Q: What is the target, and where does the binder sit?

A: It is an arsenate reductase from Flavobacteriaceae. The binder, a nanobody, is modelled against a helix and the loop that follows it, with CDR3 reaching toward both ends of the target chain. Every structure and outcome here is a computed prediction, not a laboratory measurement.

Q: Here are the sequences, numbered sequentially rather than by an antibody scheme.

Target: MGVTSKSERQINFYYYPGHKLAKDCLAYAASSDAILNAINIEKTKITGTQWVELAEKLGKNVTDLLETEHPVYAELYGKDSRVSQEDAIKILQNHPEVLIYPIAVRGDKAIYAKMMTDILKLTKSDLENALEE

Starting binder: QVQLQESGGGLVQAGSSLRLACAATGSISSFNNVGWYRQAPGKQRGMVAIIFSNDDIFYADSVKGRFTISRDNAKNTVYLQMNSLKPEDTATYYCHAKDRSSSGGLVLGKSYWGQGTQVTVSS

Predicted starting complex, target first:
Amino acid sequence: MGVTSKSERQINFYYYPGHKLAKDCLAYAASSDAILNAINIEKTKITGTQWVELAEKLGKNVTDLLETEHPVYAELYGKDSRVSQEDAIKILQNHPEVLIYPIAVRGDKAIYAKMMTDILKLTKSDLENALEE
Amino acid sequence: QVQLQESGGGLVQAGSSLRLACAATGSISSFNNVGWYRQAPGKQRGMVAIIFSNDDIFYADSVKGRFTISRDNAKNTVYLQMNSLKPEDTATYYCHAKDRSSSGGLVLGKSYWGQGTQVTVSS
Repeated sequence: MGVTSKSERQINFYYYPGHKLAKDCLAYAASSDAILNAINIEKTKITGTQWVELAEKLGKNVTDLLETEHPVYAELYGKDSRVSQEDAIKILQNHPEVLIYPIAVRGDKAIYAKMMTDILKLTKSDLENALEE
Repeated sequence: QVQLQESGGGLVQAGSSLRLACAATGSISSFNNVGWYRQAPGKQRGMVAIIFSNDDIFYADSVKGRFTISRDNAKNTVYLQMNSLKPEDTATYYCHAKDRSSSGGLVLGKSYWGQGTQVTVSS
């Protein structure tokens, strides 16, 4: 064998469609050479297991994925309040607008897309990426 | 090799409608996305509308509700219906298409741009 799955070889881009940064990333990617498999988390329910896996690939807890100053979060839980991981998963499933950044994943590597060009970090070869460390 | 040719631009009065067409020629296996961009003098090129292969569509906020992107896969043609045109819509409109590499380019695709068609909206 030795061939990774298509899902692990492509760039999976998890986003909320109402966020300007996410729209900017998708528009940038659309006009660039990059191909994103775009996953609209408002329309596609991400399971609790998938949220944990995304956080782990980022080196984070699911609670770190929340924008705790977001008006929806502040109204429901209090500004900057802490929640359990189980509650963070439910929050992301019911209120995907509180996701702090879009998440781009290729295989075992995950990054926040904090700016629209960050997705290019996932188009480099594994060897080229290792040499840049 | 893919070539894109825009048509349908022109000079119109505010409030008018125009329909742009972008015809693709040459061989392509599939588009990841196709879209319309515009550039006014002294400004950067900006996204107007994008349609992805799964039919997801994105519009710039400034044109949402007035412009409609569509495609006819049988004719390899993408359209931009522009209604309620305003002077600020004056720009060169560019068609763009991104094709997937046939060599298994799951993360990189090839971009093609048209030469542009002028839209001028007078008050």

What happens when binder asparagine 33, in CDR1, changes to lysine?

A: It ranks far lower than the parent sequence, meaning the best design so far. Asn33 rests against target Ala30 and hydrogen-bonds to its backbone, whereas the variant cannot be placed reliably. This spot may be particular about side-chain shape.

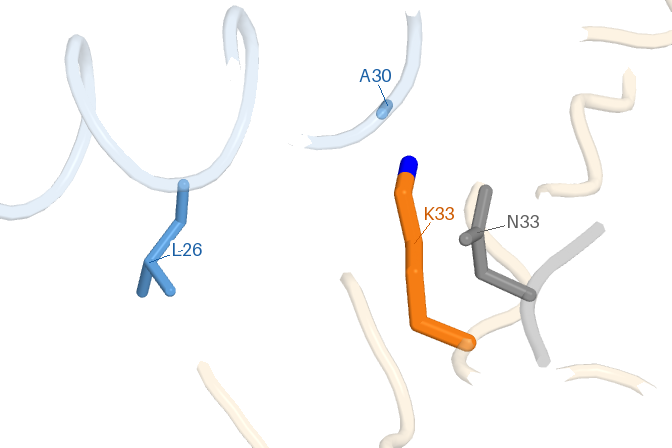
Asparagine 33 to lysine near target Leu26 and Ala30, with the old side chain gray, the new orange and target residues blue. Only one of the repeated predictions is pictured each time, with dashes for its possible hydrogen bonds; some don't hold up in repeat predictions, and the text doesn't count them.

Q: What about leucine 106 to lysine with leucine 108 to methionine, in CDR3?

A: The pair ranks about level and is not kept. Lys106 trades packing on target Lys6 and Arg9 for a salt bridge to Glu128, while Met108 preserves contact with target Asp33 and Thr123. Binder Val107 switches its backbone hydrogen bond from target Ile35 to Thr123, and binder Asn33 loses its hydrogen bond. Gains and losses may cancel.

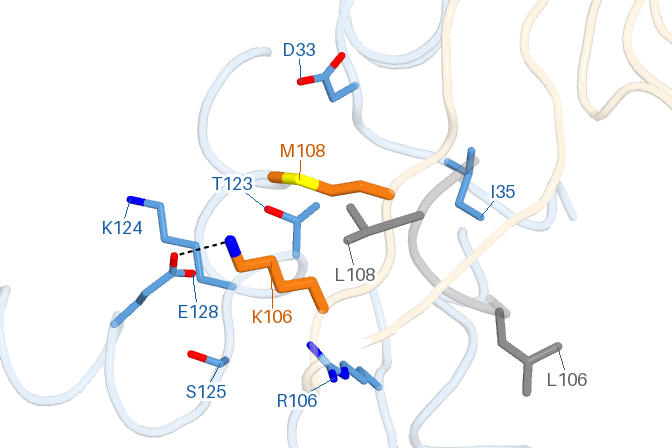
Leucine 106 to lysine and leucine 108 to methionine near target Asp33, Thr123 and Glu128, with the old binder overlaid on the new pose.

Q: And asparagine 32 to glutamate, in CDR1, with leucine 108 to tryptophan?

A: This heavily underperforms in silico. Asn32 lay against target Ile35, and Leu108 against target Asp33 and Thr123, but no dependable arrangement remains. Either the added charge or the bulk could be responsible.

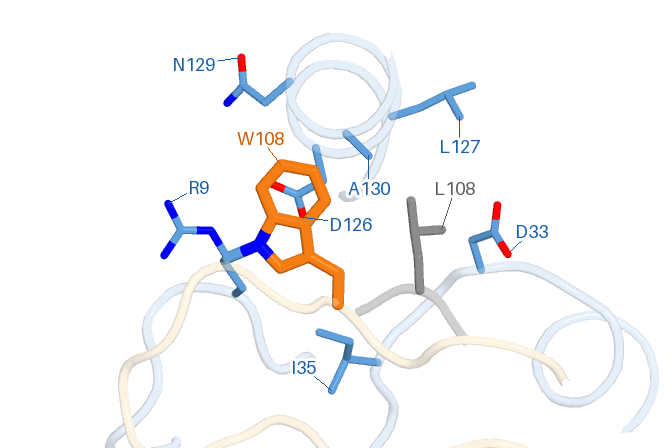
Leucine 108 to tryptophan near target Asp33, Asp126 and Leu127.

Q: How about asparagine 33 to threonine with leucine 106 to serine?

A: It scores far below the parent sequence, with no trustworthy pose. The replaced side chains touched target Ala30, Lys6 and Arg9, and this round alone cannot separate the changes.

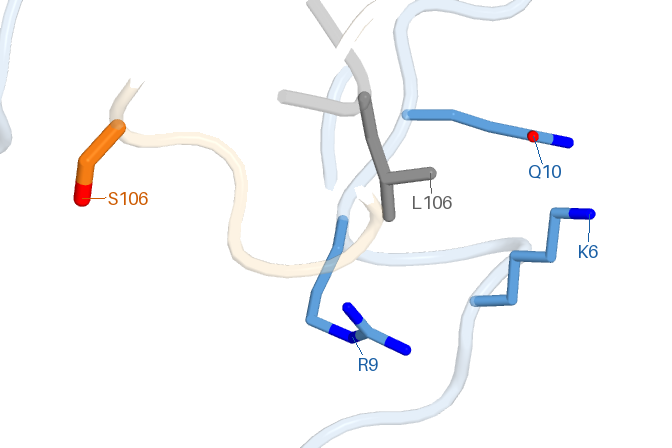
Leucine 106 to serine, overlaid on the earlier pose, near target Lys6, Arg9 and Gln10.

Q: And asparagine 33 to threonine with serine 101 to proline, in CDR3?

A: Again the variant ranks far lower, and its placement is uncertain. Ser101 had no consistent target contact, so suspicion falls on the recurring threonine, although proline could also distort the loop.

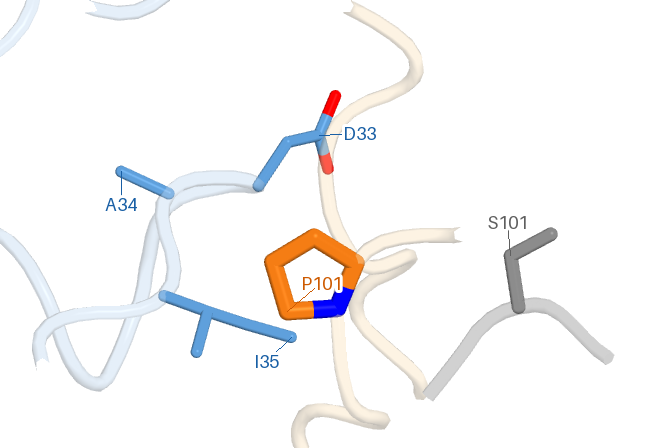
Serine 101 to proline, overlaid on the earlier pose, near target Asp33, Ala34 and Ile35.

Q: What of asparagine 33 to isoleucine with phenylalanine 58 to isoleucine, in CDR2?

A: That scores far below the parent sequence and yields no convincing complex. It removes a ring that lay against target Tyr15 and Leu26, but replacing Asn33 may be enough to explain the drop.

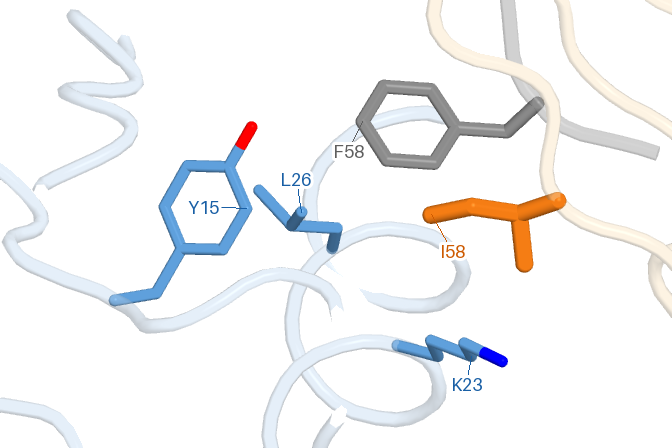
Phenylalanine 58 to isoleucine near target Tyr15, Lys23 and Leu26.

Q: What does leucine 106 to serine do alone?

A: It outperforms in silico and becomes the parent sequence. Where leucine leaned on target Lys6 and Arg9, serine touches Arg9 and hydrogen-bonds to its backbone. Binder Val107 also gains contact with target Arg9, and Leu108 with target Asp126. A small hydroxyl seems to suit this exposed backbone, and the result implicates Thr33 in the earlier pairing.

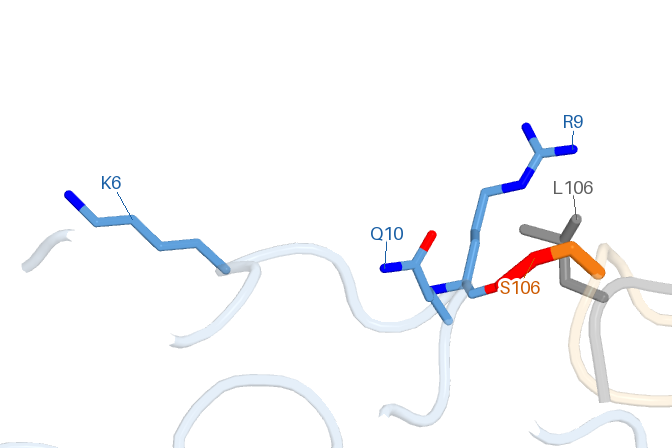
Leucine 106 to serine near target Lys6, Arg9 and Gln10.

Q: What about glycine 104 to serine with leucine 108 to glutamate, both in CDR3?

A: The pair ranks lower and is dropped. Position 104 merely grazes the target, at Asp126 before and Arg9 after. Glu108 loses leucine's packing on target Asp126 and Leu127 and brings a negative charge beside target Asp33, which plausibly repels it.

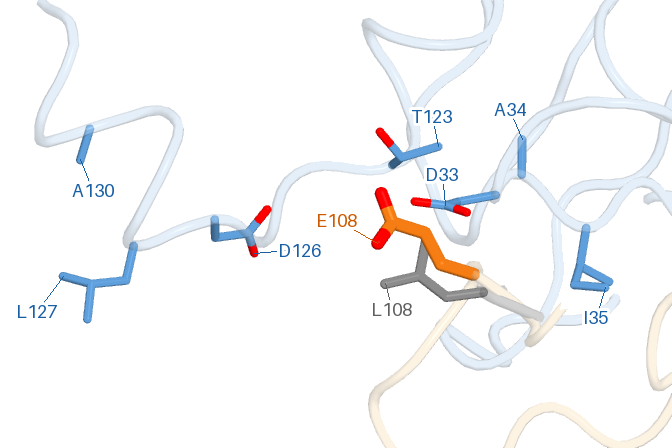
Leucine 108 to glutamate near target Asp33, Thr123, Asp126 and Leu127.

Q: And aspartate 56 to arginine, in CDR2, with glycine 104 to arginine?

A: It underperforms in silico by a wide margin, without a reliable pose. Asp56 hydrogen-bonded to target Tyr15 and formed a salt bridge with Lys43. Reversing that charge looks more damaging than altering the peripheral Gly104.

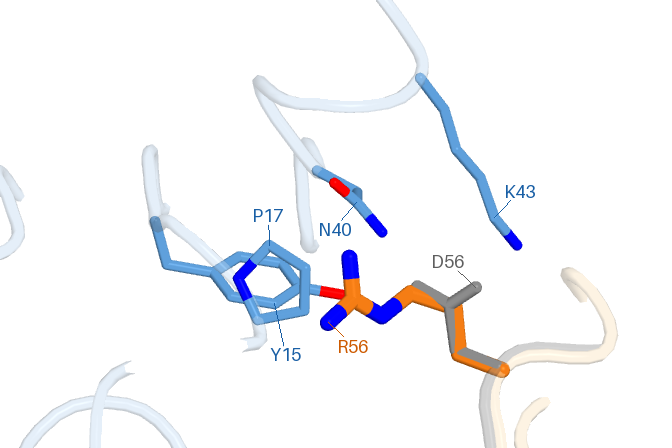
Aspartate 56 to arginine, overlaid on the earlier pose, near target Tyr15, Asn40 and Lys43.

Q: What if glycine 104 to arginine comes with phenylalanine 52 to leucine, in CDR2?

A: This ranks far higher, and both changes carry forward. Leu52 keeps the ring's contact with target Leu26 but not Ala30, and binder Asn54 gains a hydrogen bond to target Tyr15. Perhaps the smaller side chain lets CDR2 settle. Yet some packing elsewhere disappears and Arg104 sits near the similarly charged target Arg9, so the contacts don't fully explain the gain. Arg104 is tolerated here, which points to Arg56 in the previous round.

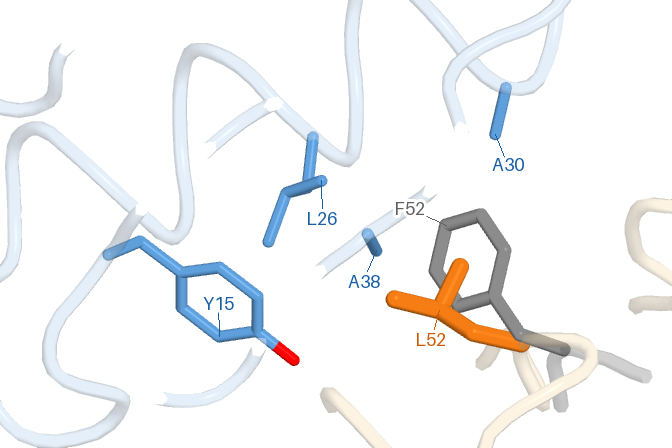
Phenylalanine 52 to leucine near target Tyr15, Leu26, Ala30 and Ala38.

Q: How do valine 34 to methionine, in CDR1, and serine 111 to histidine, in CDR3, fare?

A: They score above the parent sequence and are kept. Ser111 only brushed target Ser31 and Ser32, whereas His111 hydrogen-bonds to target Asp33 and the Ser32 backbone. Binder Arg100 also gains a bond to the target's Arg9 backbone. Histidine's longer polar reach may help, though an indirect effect of Met34 remains possible, since neither it nor valine steadily touches the target.

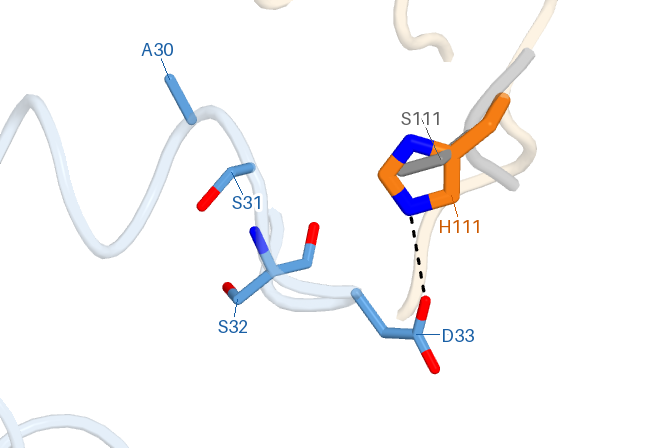
Serine 111 to histidine near target Ser31, Ser32 and Asp33.

Q: And asparagine 54 to threonine, in CDR2, with leucine 108 to glycine?

A: The variant ranks far lower and has no clear placement. Asn54 hydrogen-bonded to target Tyr15 and the Ala38 backbone, while Leu108 covered target Asp33, Asp126 and Leu127. Threonine may not reach those partners, and glycine has no side chain to pack.

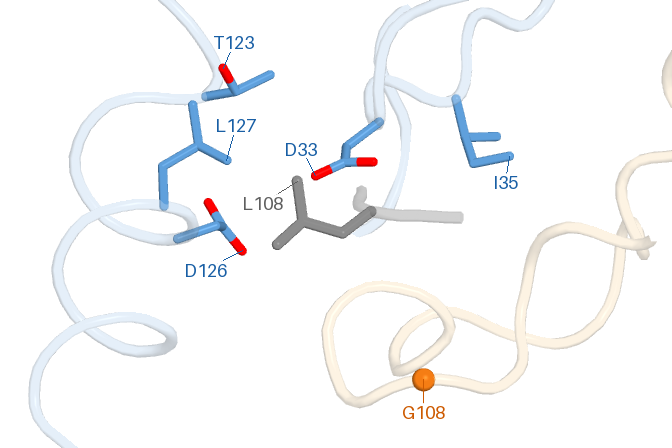
Leucine 108 to glycine, overlaid on the earlier pose, near target Asp33, Asp126 and Leu127.

Q: What about isoleucine 50 to tyrosine, in CDR2, with histidine 111 to tyrosine?

A: It scores far below the parent sequence, and the pose is unresolved. Ile50 sat against target Ala27 and Ala30, where a large ring may not fit. Tyr111 may also fail to reproduce histidine's hydrogen bonds.

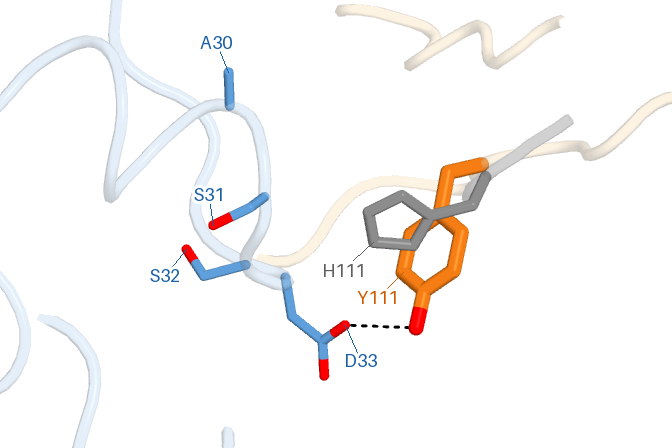
Histidine 111 to tyrosine near target Ser31, Ser32 and Asp33.

Q: And leucine 52 to lysine with glycine 109 to alanine, in CDR3?

A: Together they sharply underperform in silico, leaving no credible pose. Lysine would bring a charge against the nonpolar target Leu26. Gly109 shared a backbone hydrogen bond with target Asp33, which an added methyl might disturb.

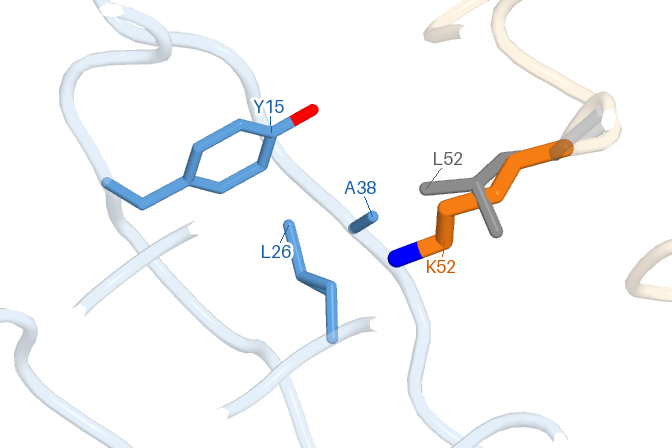
Leucine 52 to lysine, overlaid on the earlier pose, near target Tyr15, Leu26 and Ala38.

Q: What about serine 53 to aspartate with phenylalanine 58 to leucine, both in CDR2?

A: The pair ranks higher and is kept. Ser53 had no stable contact, but Asp53 lies against target Asn37 and Ala38 and hydrogen-bonds to the latter's backbone. Leu58 retains target Lys23 and Leu26 and adds Ala27, suggesting a good fit along the helix. Either change could contribute. Binder Asn33 loses its hydrogen bond, so that bond alone probably doesn't explain the position's sensitivity.

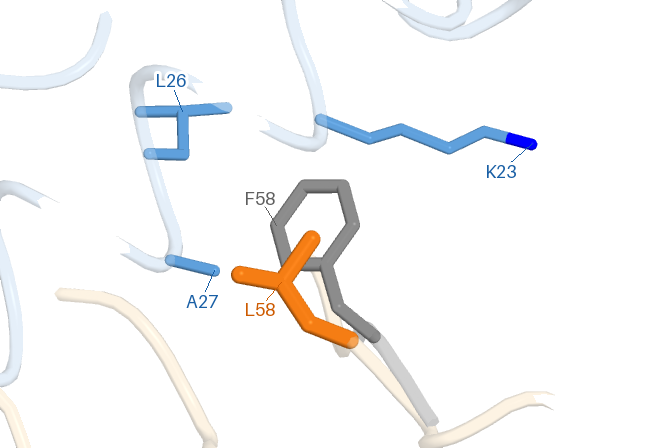
Phenylalanine 58 to leucine near target Lys23, Leu26 and Ala27.

Q: Which design is best overall?

A: This one, carrying Met34, Leu52, Asp53, Leu58, Arg104, Ser106 and His111. It ranks far higher than the start, and its interface is predicted with confidence.

Final binder: QVQLQESGGGLVQAGSSLRLACAATGSISSFNNMGWYRQAPGKQRGMVAIILDNDDILYADSVKGRFTISRDNAKNTVYLQMNSLKPEDTATYYCHAKDRSSSRGSVLGKHYWGQGTQVTVSS

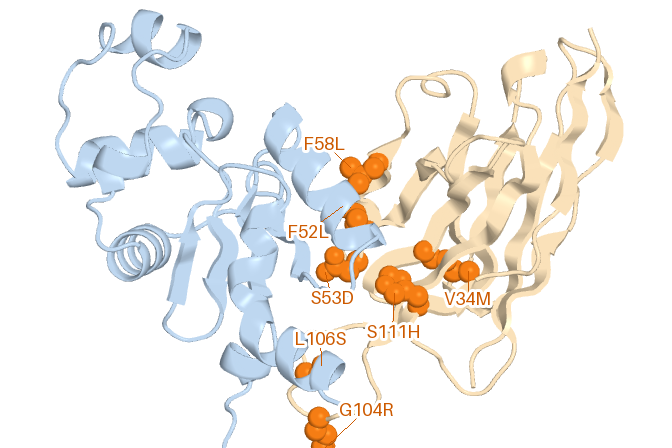
The whole final complex, with the target pale blue, the binder pale orange and side chains that differ from the start as orange spheres.

Q: What does this target want from a binder?

A: Along the target helix at Leu26 to Ala30, the predictions favor medium-sized nonpolar side chains at binder positions 50, 52 and 58, with asparagine kept at 33. They favor polar partners for target Tyr15, Ala38 and Lys43, supplied by Asp53, Asn54 and Asp56.

In CDR3, Lys98, Val107, Gly109 and His111 hydrogen-bond to the target loop from Ser32 to Ile35, Leu108 packs toward target Thr123 and Leu127, and serine is preferred to leucine at 106.

The predictions argue against replacing binder Asn33. Less certainly, because the changes came in pairs, they disfavor positive charge at 52 or 56, tyrosine at 50 or 111, and glutamate, tryptophan or glycine at 108.